Q: What surface does this minibinder cover on urease accessory protein ureD 3, from Actinomycetes?

Target sequence: MEAEAGPGARLALRSAAATLALPGRTGEPARYDVRLSLADGAAVRWLPEPLVSVRGSDLRATTRAELAPTARLLLREEQVLGRSAEPPGLLRSRLTVTRDGRPLLDQELSCGPGAPGGWDGPAVTAGHRALGQLLVVDPRFAQDPPRAALLGEFAAATPLAGPAVLVTALAPDALRLRELLDGAMRTYGW

Starting binder: YIYQDALEVEPEGDNDTVIITIKYPKSYDDYKNYEEKTYDYDFNKDKDGKKKTIKIPVGNKFEKN

Predicted structure:
């Protein structure tokens, strides 16, 4: 999916329901690719429902956002590792953001069977089954830069090189993750 | 494979324009062959001043077929 927001456009992009990564028959990984391009003065909220990594699935997901210098982005992504009481599939996810042609964020996540060892260890998921990110890019942060903050035991806000903050969160389930990110949106978002 | 319903596009400003391109597999579990559809919206052309959320099909629904 590609979305190109025109100059000064203000848009919210949502999904109607959760996205499911399901087992295929060919043995090849499924692909889910999102590209967002924001022109000058554009303000886009990317607010999908969670991605559920279902047992036996193999998904390579990418989200790419390209921002003009005055563009604003509120990007929220949530991943749920398996359905209730179910092991996850293999999820390989990458989030990349450029602003004014310069890298702002490049993050990768690999979880599930066949992922590099330690994906469920203390430095990664720490046994949590829901993961989420909130990225807020807002030129107004240049006047009042966000500061690093702990938002909980497994949640933090981290300022980026541009006028931006990244919130990352781990939660035991999708409900708790939603509560954390809703709070973060009230603090940093618009 | 991916199961997904629709993308919802909500205009929030006065002169909102967006181009959306959807690529989805032509058949179940075939990520090498896809269909492409482009949706070009200019919400400024709505002179009634009311804006409506647009729903765009984005996922495959092969389980229903």

A: It covers the target's N-terminal strands and nearby loops, pairing backbone to backbone. The binder's first strand lies along target Leu20 and Leu22, its second along Ala12 to Ala16, and its third along Glu2 to Gly6. A later binder loop reaches the target around Arg25. All structures and binding outcomes here come from computation, not from measurement.

Q: What happens with the binder replacements E8L and D16T?

A: The variant scores above the start and becomes the running best. In the second strand, Leu8 keeps the backbone hydrogen bond to target Arg14 and adds contact with Ser15. In the third, Thr16 still bonds to the backbone of target Arg10, though it no longer rests against that residue. Both replacements remove a negative charge and may suit a strand better, but their effects are not separated.

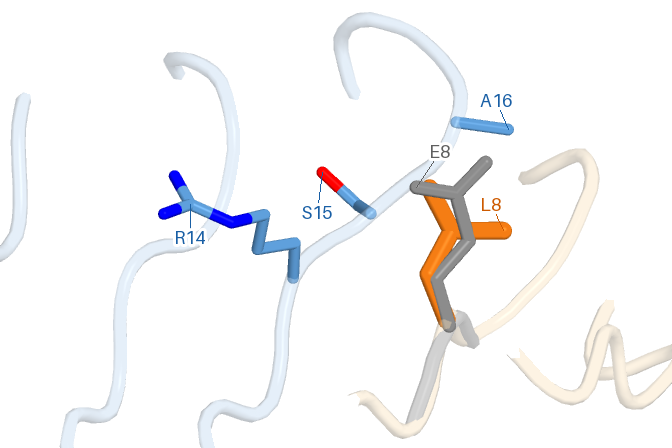
E8L beside target Arg14, Ser15 and Ala16, with the old side chain gray, the new one orange and target residues blue. In every panel, a dashed line is a polar contact in that particular model; the discussion ignores those that don't recur across predictions.

Q: How about L8E with E12H?

A: The modelled interaction is essentially unchanged, so the running best stays. Glu8 gives up target Ser15. In the loop after the second strand, His12 forms a hydrogen bond to target Arg45 where glutamate makes a salt bridge, so a polar partner may be enough there.

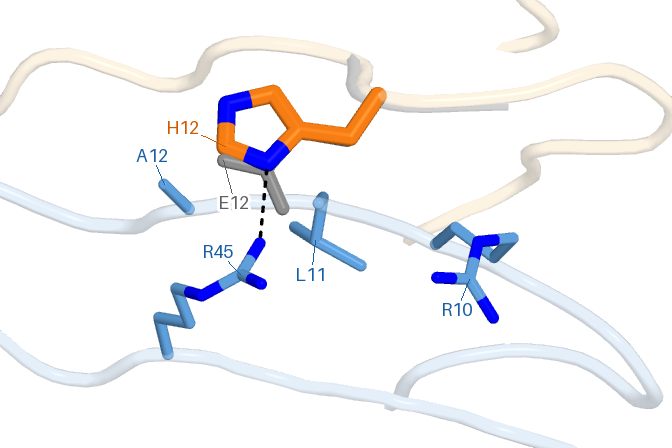
E12H with target Arg10, Leu11, Ala12 and Arg45.

Q: And Y3E, I19T and K51L?

A: This variant is favored by the calculation, and all three replacements carry forward. Glu3 keeps the backbone bond to target Leu20, while its side-chain contact shifts from Leu20 to Leu22. Binder Thr19 pairs with target Glu4 just as isoleucine does, and position 51 has no lasting contact before or after. These small shifts do not single out a cause.

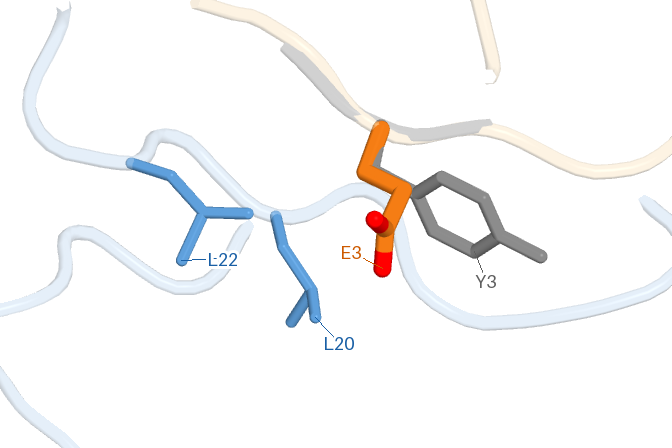
Y3E next to target Leu20 and Leu22.

Q: What do N15G, E36I, D42T and I54V do?

A: Predicted affinity is higher, making this the running best. None of the new residues holds a contact with the target, and the old Asn15 only grazes target Pro7 and Ala9. Nearby, however, binder Gly13 gains a backbone hydrogen bond to target Arg10. Gly15 may let that turn adjust, while isoleucine, threonine and valine may steady the binder's fourth and fifth strands, since beta-branched residues suit strands.

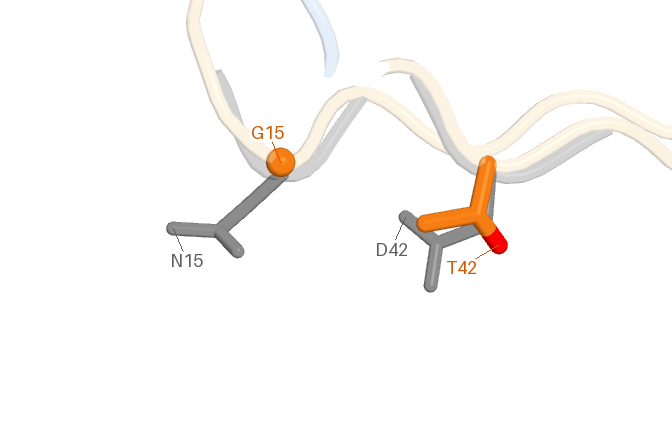
N15G and D42T, with no target residue near enough to draw.

Q: What about Y41L and D46T?

A: The variant scores level with the running best and is not kept. Position 41, in the fourth strand, and position 46, in a loop, have no sustained target contact with either side chain.

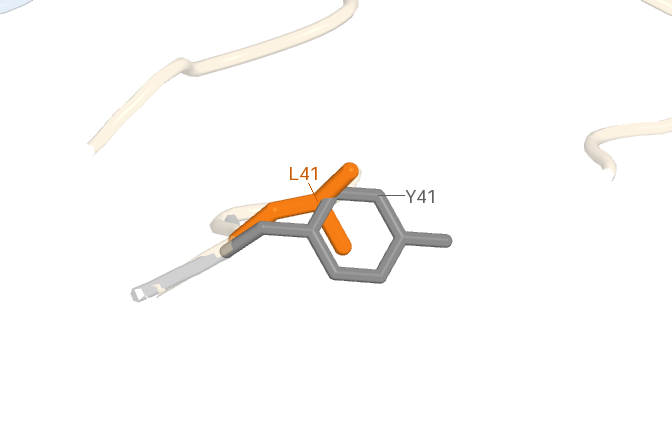
Y41L, with no target residue within drawing range.

Q: How do E12W, T16D and Y31F fare?

A: The modelled interaction gets much weaker. Trp12 lies against target Arg45 and Trp190 but cannot make glutamate's salt bridge. Asp16 gains a salt bridge to target Arg10 while losing Leu11, and Phe31 lets go of target Ala30 and Arg31. Binder Gly13 also loses its backbone bond. The new contacts apparently fail to repay these losses.

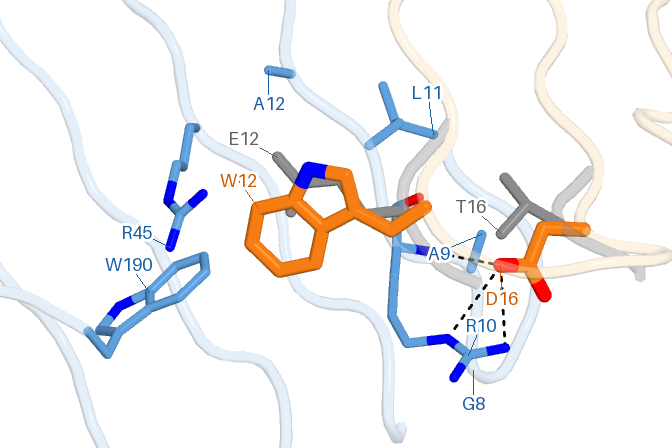
E12W and T16D among target Ala9, Arg10, Leu11, Arg45 and Trp190.

Q: And G59T with N60K?

A: Predicted affinity hardly moves, and the running best stands. Both positions sit in a loop near the binder's C-terminus, without a persistent target partner before or after.

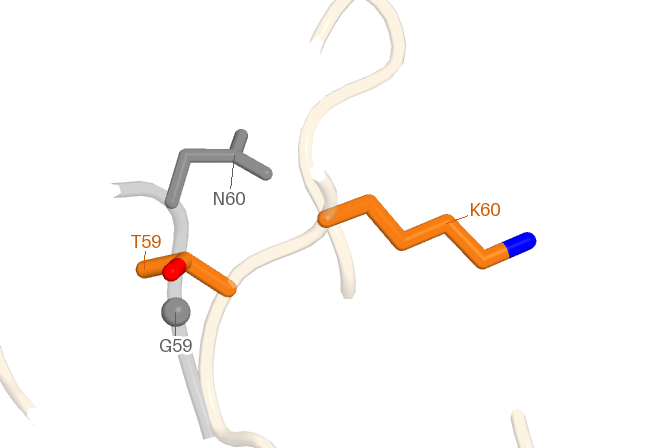
G59T and N60K, with no target residue close enough to show.

Q: What comes of E12Y and T16Q?

A: The pair is strongly disfavored by the calculation. Tyr12 touches target Arg45 and hydrogen-bonds to the backbone of Ala43, but the salt bridge is gone. Gln16 leans on target Arg10 instead of Leu11. Losing the charge pairing, threonine's compact fit against Leu11, or both could explain the drop.

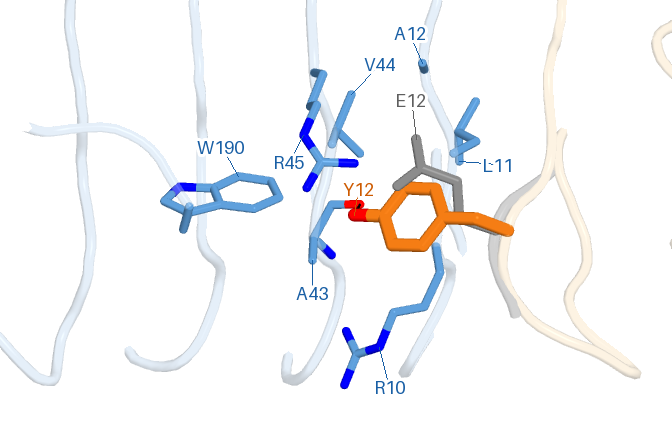
E12Y with target Arg10, Leu11, Ala43 and Arg45.

Q: How does the variant with E10D, V18K and Y31R compare?

A: It scores far below the running best. Asp10 keeps the salt bridge to target Arg14, but the shorter side chain no longer nestles against Ala12 and Arg14. Lys18 loses valine's hydrophobic contact with target Leu11, and binder Arg31 keeps target Arg31 but loses Ala30. Binder Gly13 and Thr16 also lose their hydrogen bonds to target Arg10. A charge at the nonpolar position 18 plausibly unsettles this region, though that replacement is not isolated.

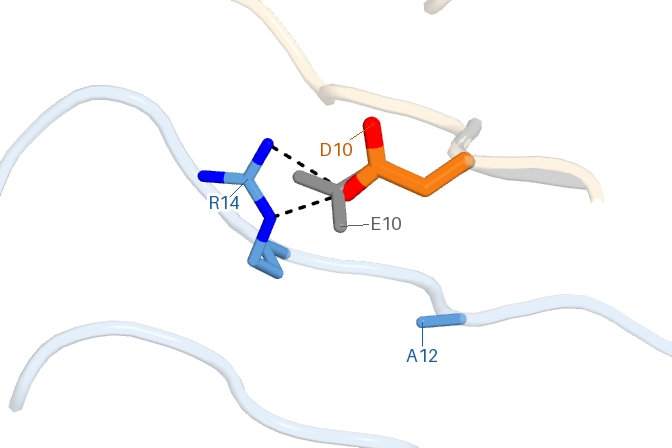
E10D beside target Ala12 and Arg14.

Q: What about L8E, E12W, T19E and D29S?

A: Predicted affinity is lower. Trp12 spreads over more of the target, including Ala43 and Trp190, at the price of the Arg45 salt bridge. Glu8 loses target Ser15, and Glu19 brings a like charge close to target Glu4. Ser29 lacks aspartate's hydrogen bonds to the target backbone at Arg25 and Thr26. Several of these changes could contribute.

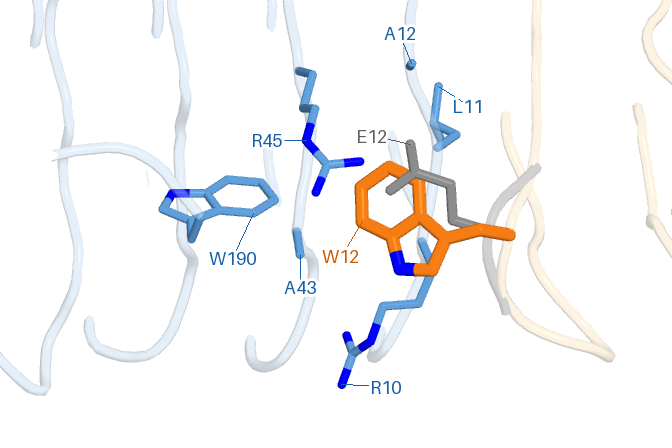
E12W amid target Arg10, Leu11, Ala12, Ala43, Arg45 and Trp190.

Q: And A6Y, T17I and T19K?

A: The calculation shows no real preference, so the running best remains. The three positions keep their backbone bonds to target Ala16, Gly6 and Glu4, respectively. Lys19 also rests against Glu4, without a salt bridge. These sites probably tolerate change because they pair mainly through the backbone.

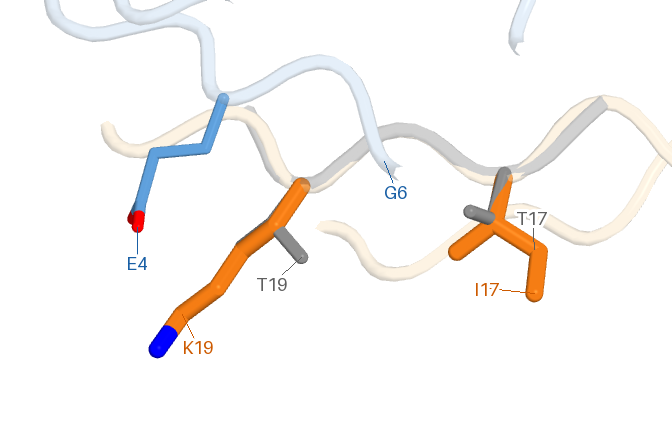
T17I and T19K alongside target Glu4 and Gly6.

Q: What follows from L7R and E10L?

A: The modelled interaction gets weaker. Arg7 leaves target Leu13, reaching Ser15 and Trp46 and hydrogen-bonding to Tyr32. Leu10 still lies against target Ala12 and Arg14 but forfeits the salt bridge. The second strand seems to prefer its earlier pattern, nonpolar at position 7 and acidic at 10, although either replacement could dominate.

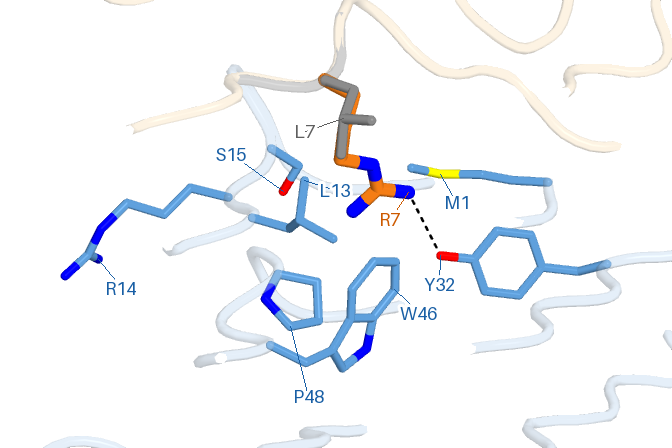
L7R with target Met1, Leu13, Ser15, Tyr32 and Trp46.

Q: How do Y1M and L8E turn out?

A: They score about even with the running best and are left behind. Binder Met1 keeps the backbone pairing and contact with target Leu22 but loses Pro23, while Glu8 again loses target Ser15. Neither lost contact looks essential.

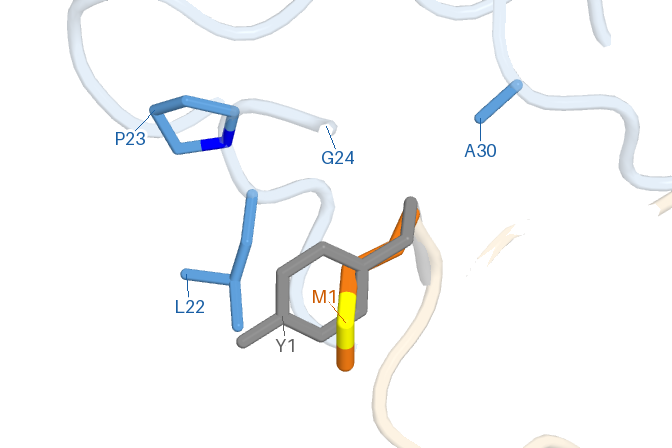
Y1M near target Leu22, Pro23, Gly24 and Ala30.

Q: What about E12W, T16G, T19K and Y31F?

A: That combination is disfavored by the calculation. Trp12 again exchanges the salt bridge to target Arg45 for broader contact. Gly16, with no side chain, loses target Leu11 and the bond to Arg10's backbone, and Phe31 slips off target Ala30 and Arg31. Lys19 touches target Glu4, as it does in a variant with unchanged outcome, so it is a less likely cause.

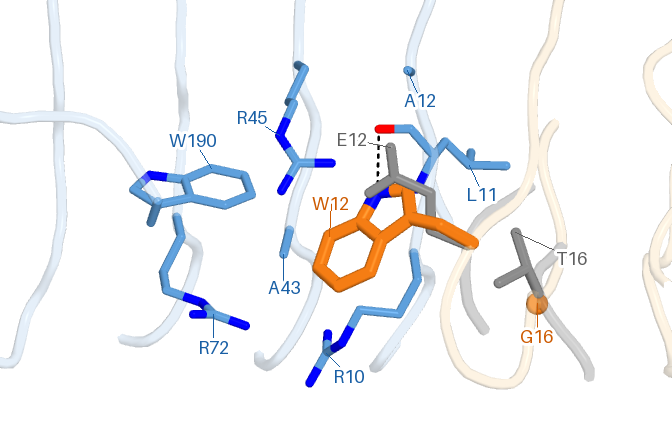
E12W and T16G with target Arg10, Leu11, Ala43, Arg45 and Trp190.

Q: And L7S, G13A and Y28H?

A: The variant scores below the running best. Small, polar Ser7 loses target Leu13 and only brushes Met1. Ala13 touches target Arg10 but lacks glycine's backbone bond, and His28 scarcely reaches target Arg25, where tyrosine rests. Lost hydrophobic contact and a less flexible turn are both plausible reasons.

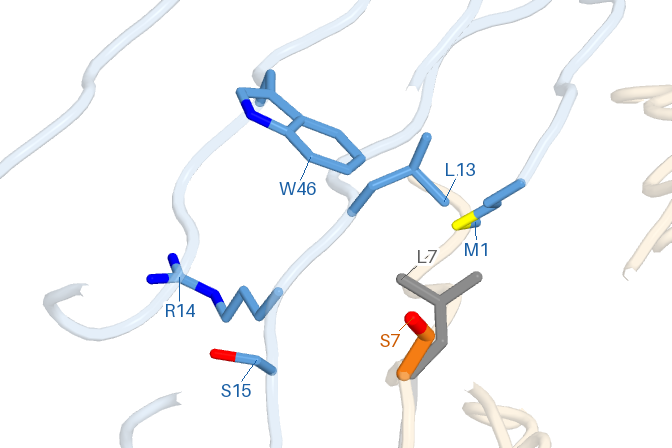
L7S among target Met1, Leu13, Arg14, Ser15 and Trp46.

Q: What happens with E12W, T17V and Y31F?

A: Predicted affinity comes out lower. Val17 preserves the backbone bond to target Gly6, and Phe31 keeps target Ala30 while trading Arg31 for Pro29. Trp12 reaches target Ala43 and Trp190 but no longer engages Arg45. That loss is a likely cause, though the missing hydroxyl at position 31 may also matter.

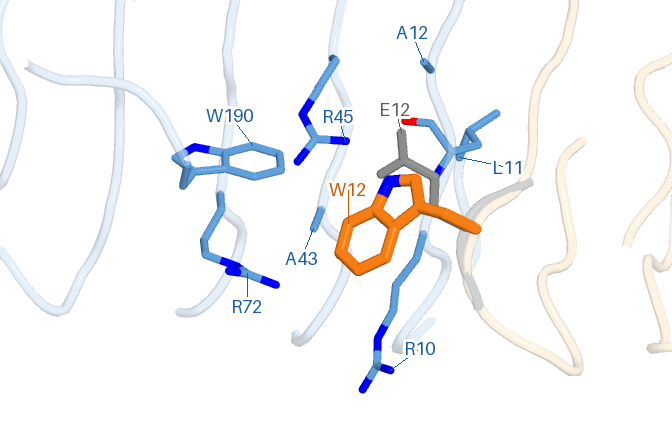
E12W beside target Arg10, Leu11, Ala43, Arg45 and Trp190.

Q: Which design is best overall?

A: It is the one carrying Y3E, E8L, N15G, D16T, I19T, E36I, D42T, K51L and I54V. It scores far above the start, and its interface is predicted with confidence.

Final binder: YIEQDALLVEPEGDGTTVTITIKYPKSYDDYKNYEIKTYDYTFNKDKDGKLKTVKIPVGNKFEKN

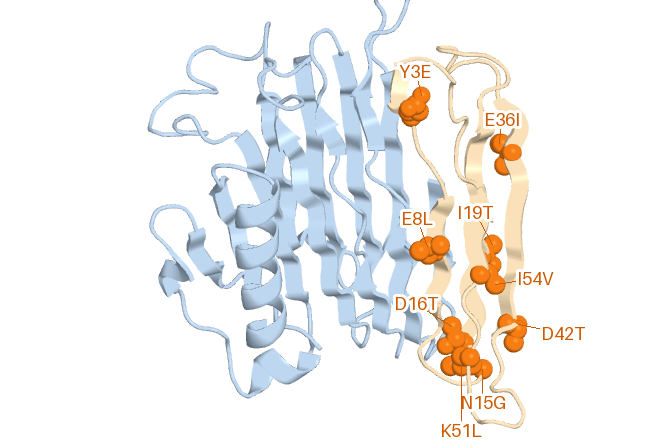
The final complex, with the target pale blue, the binder pale orange and side chains that differ from the start as orange spheres.

Q: What does this target want from a binder?

A: The predictions favor strands that pair with the target's backbone, supported by nonpolar side chains: binder Leu7 against target Met1 and Leu13, Val9 against target Leu13, and Val18 against target Leu11. They also favor acidic partners for the target's arginines, with binder Glu10 facing Arg14 and Glu12 facing Arg45, although histidine appears tolerated at position 12.

Around target Arg10, the preferred binder has glycines at positions 13 and 15 and a compact threonine at 16. In the later binder loop, Tyr28, Asp29 and Tyr31 cover the target from Gly24 to Arg31. Binder positions 1, 6, 8 and 17 look more permissive.

The calculations disfavor variants with bulky aromatics at position 12, charged or polar residues at 7 or 18, or aspartate, glutamine or glycine at 16. Since every variant combines replacements, these preferences are inferences, but they suggest keeping well-matched polar and hydrophobic partners over simply touching more of the target.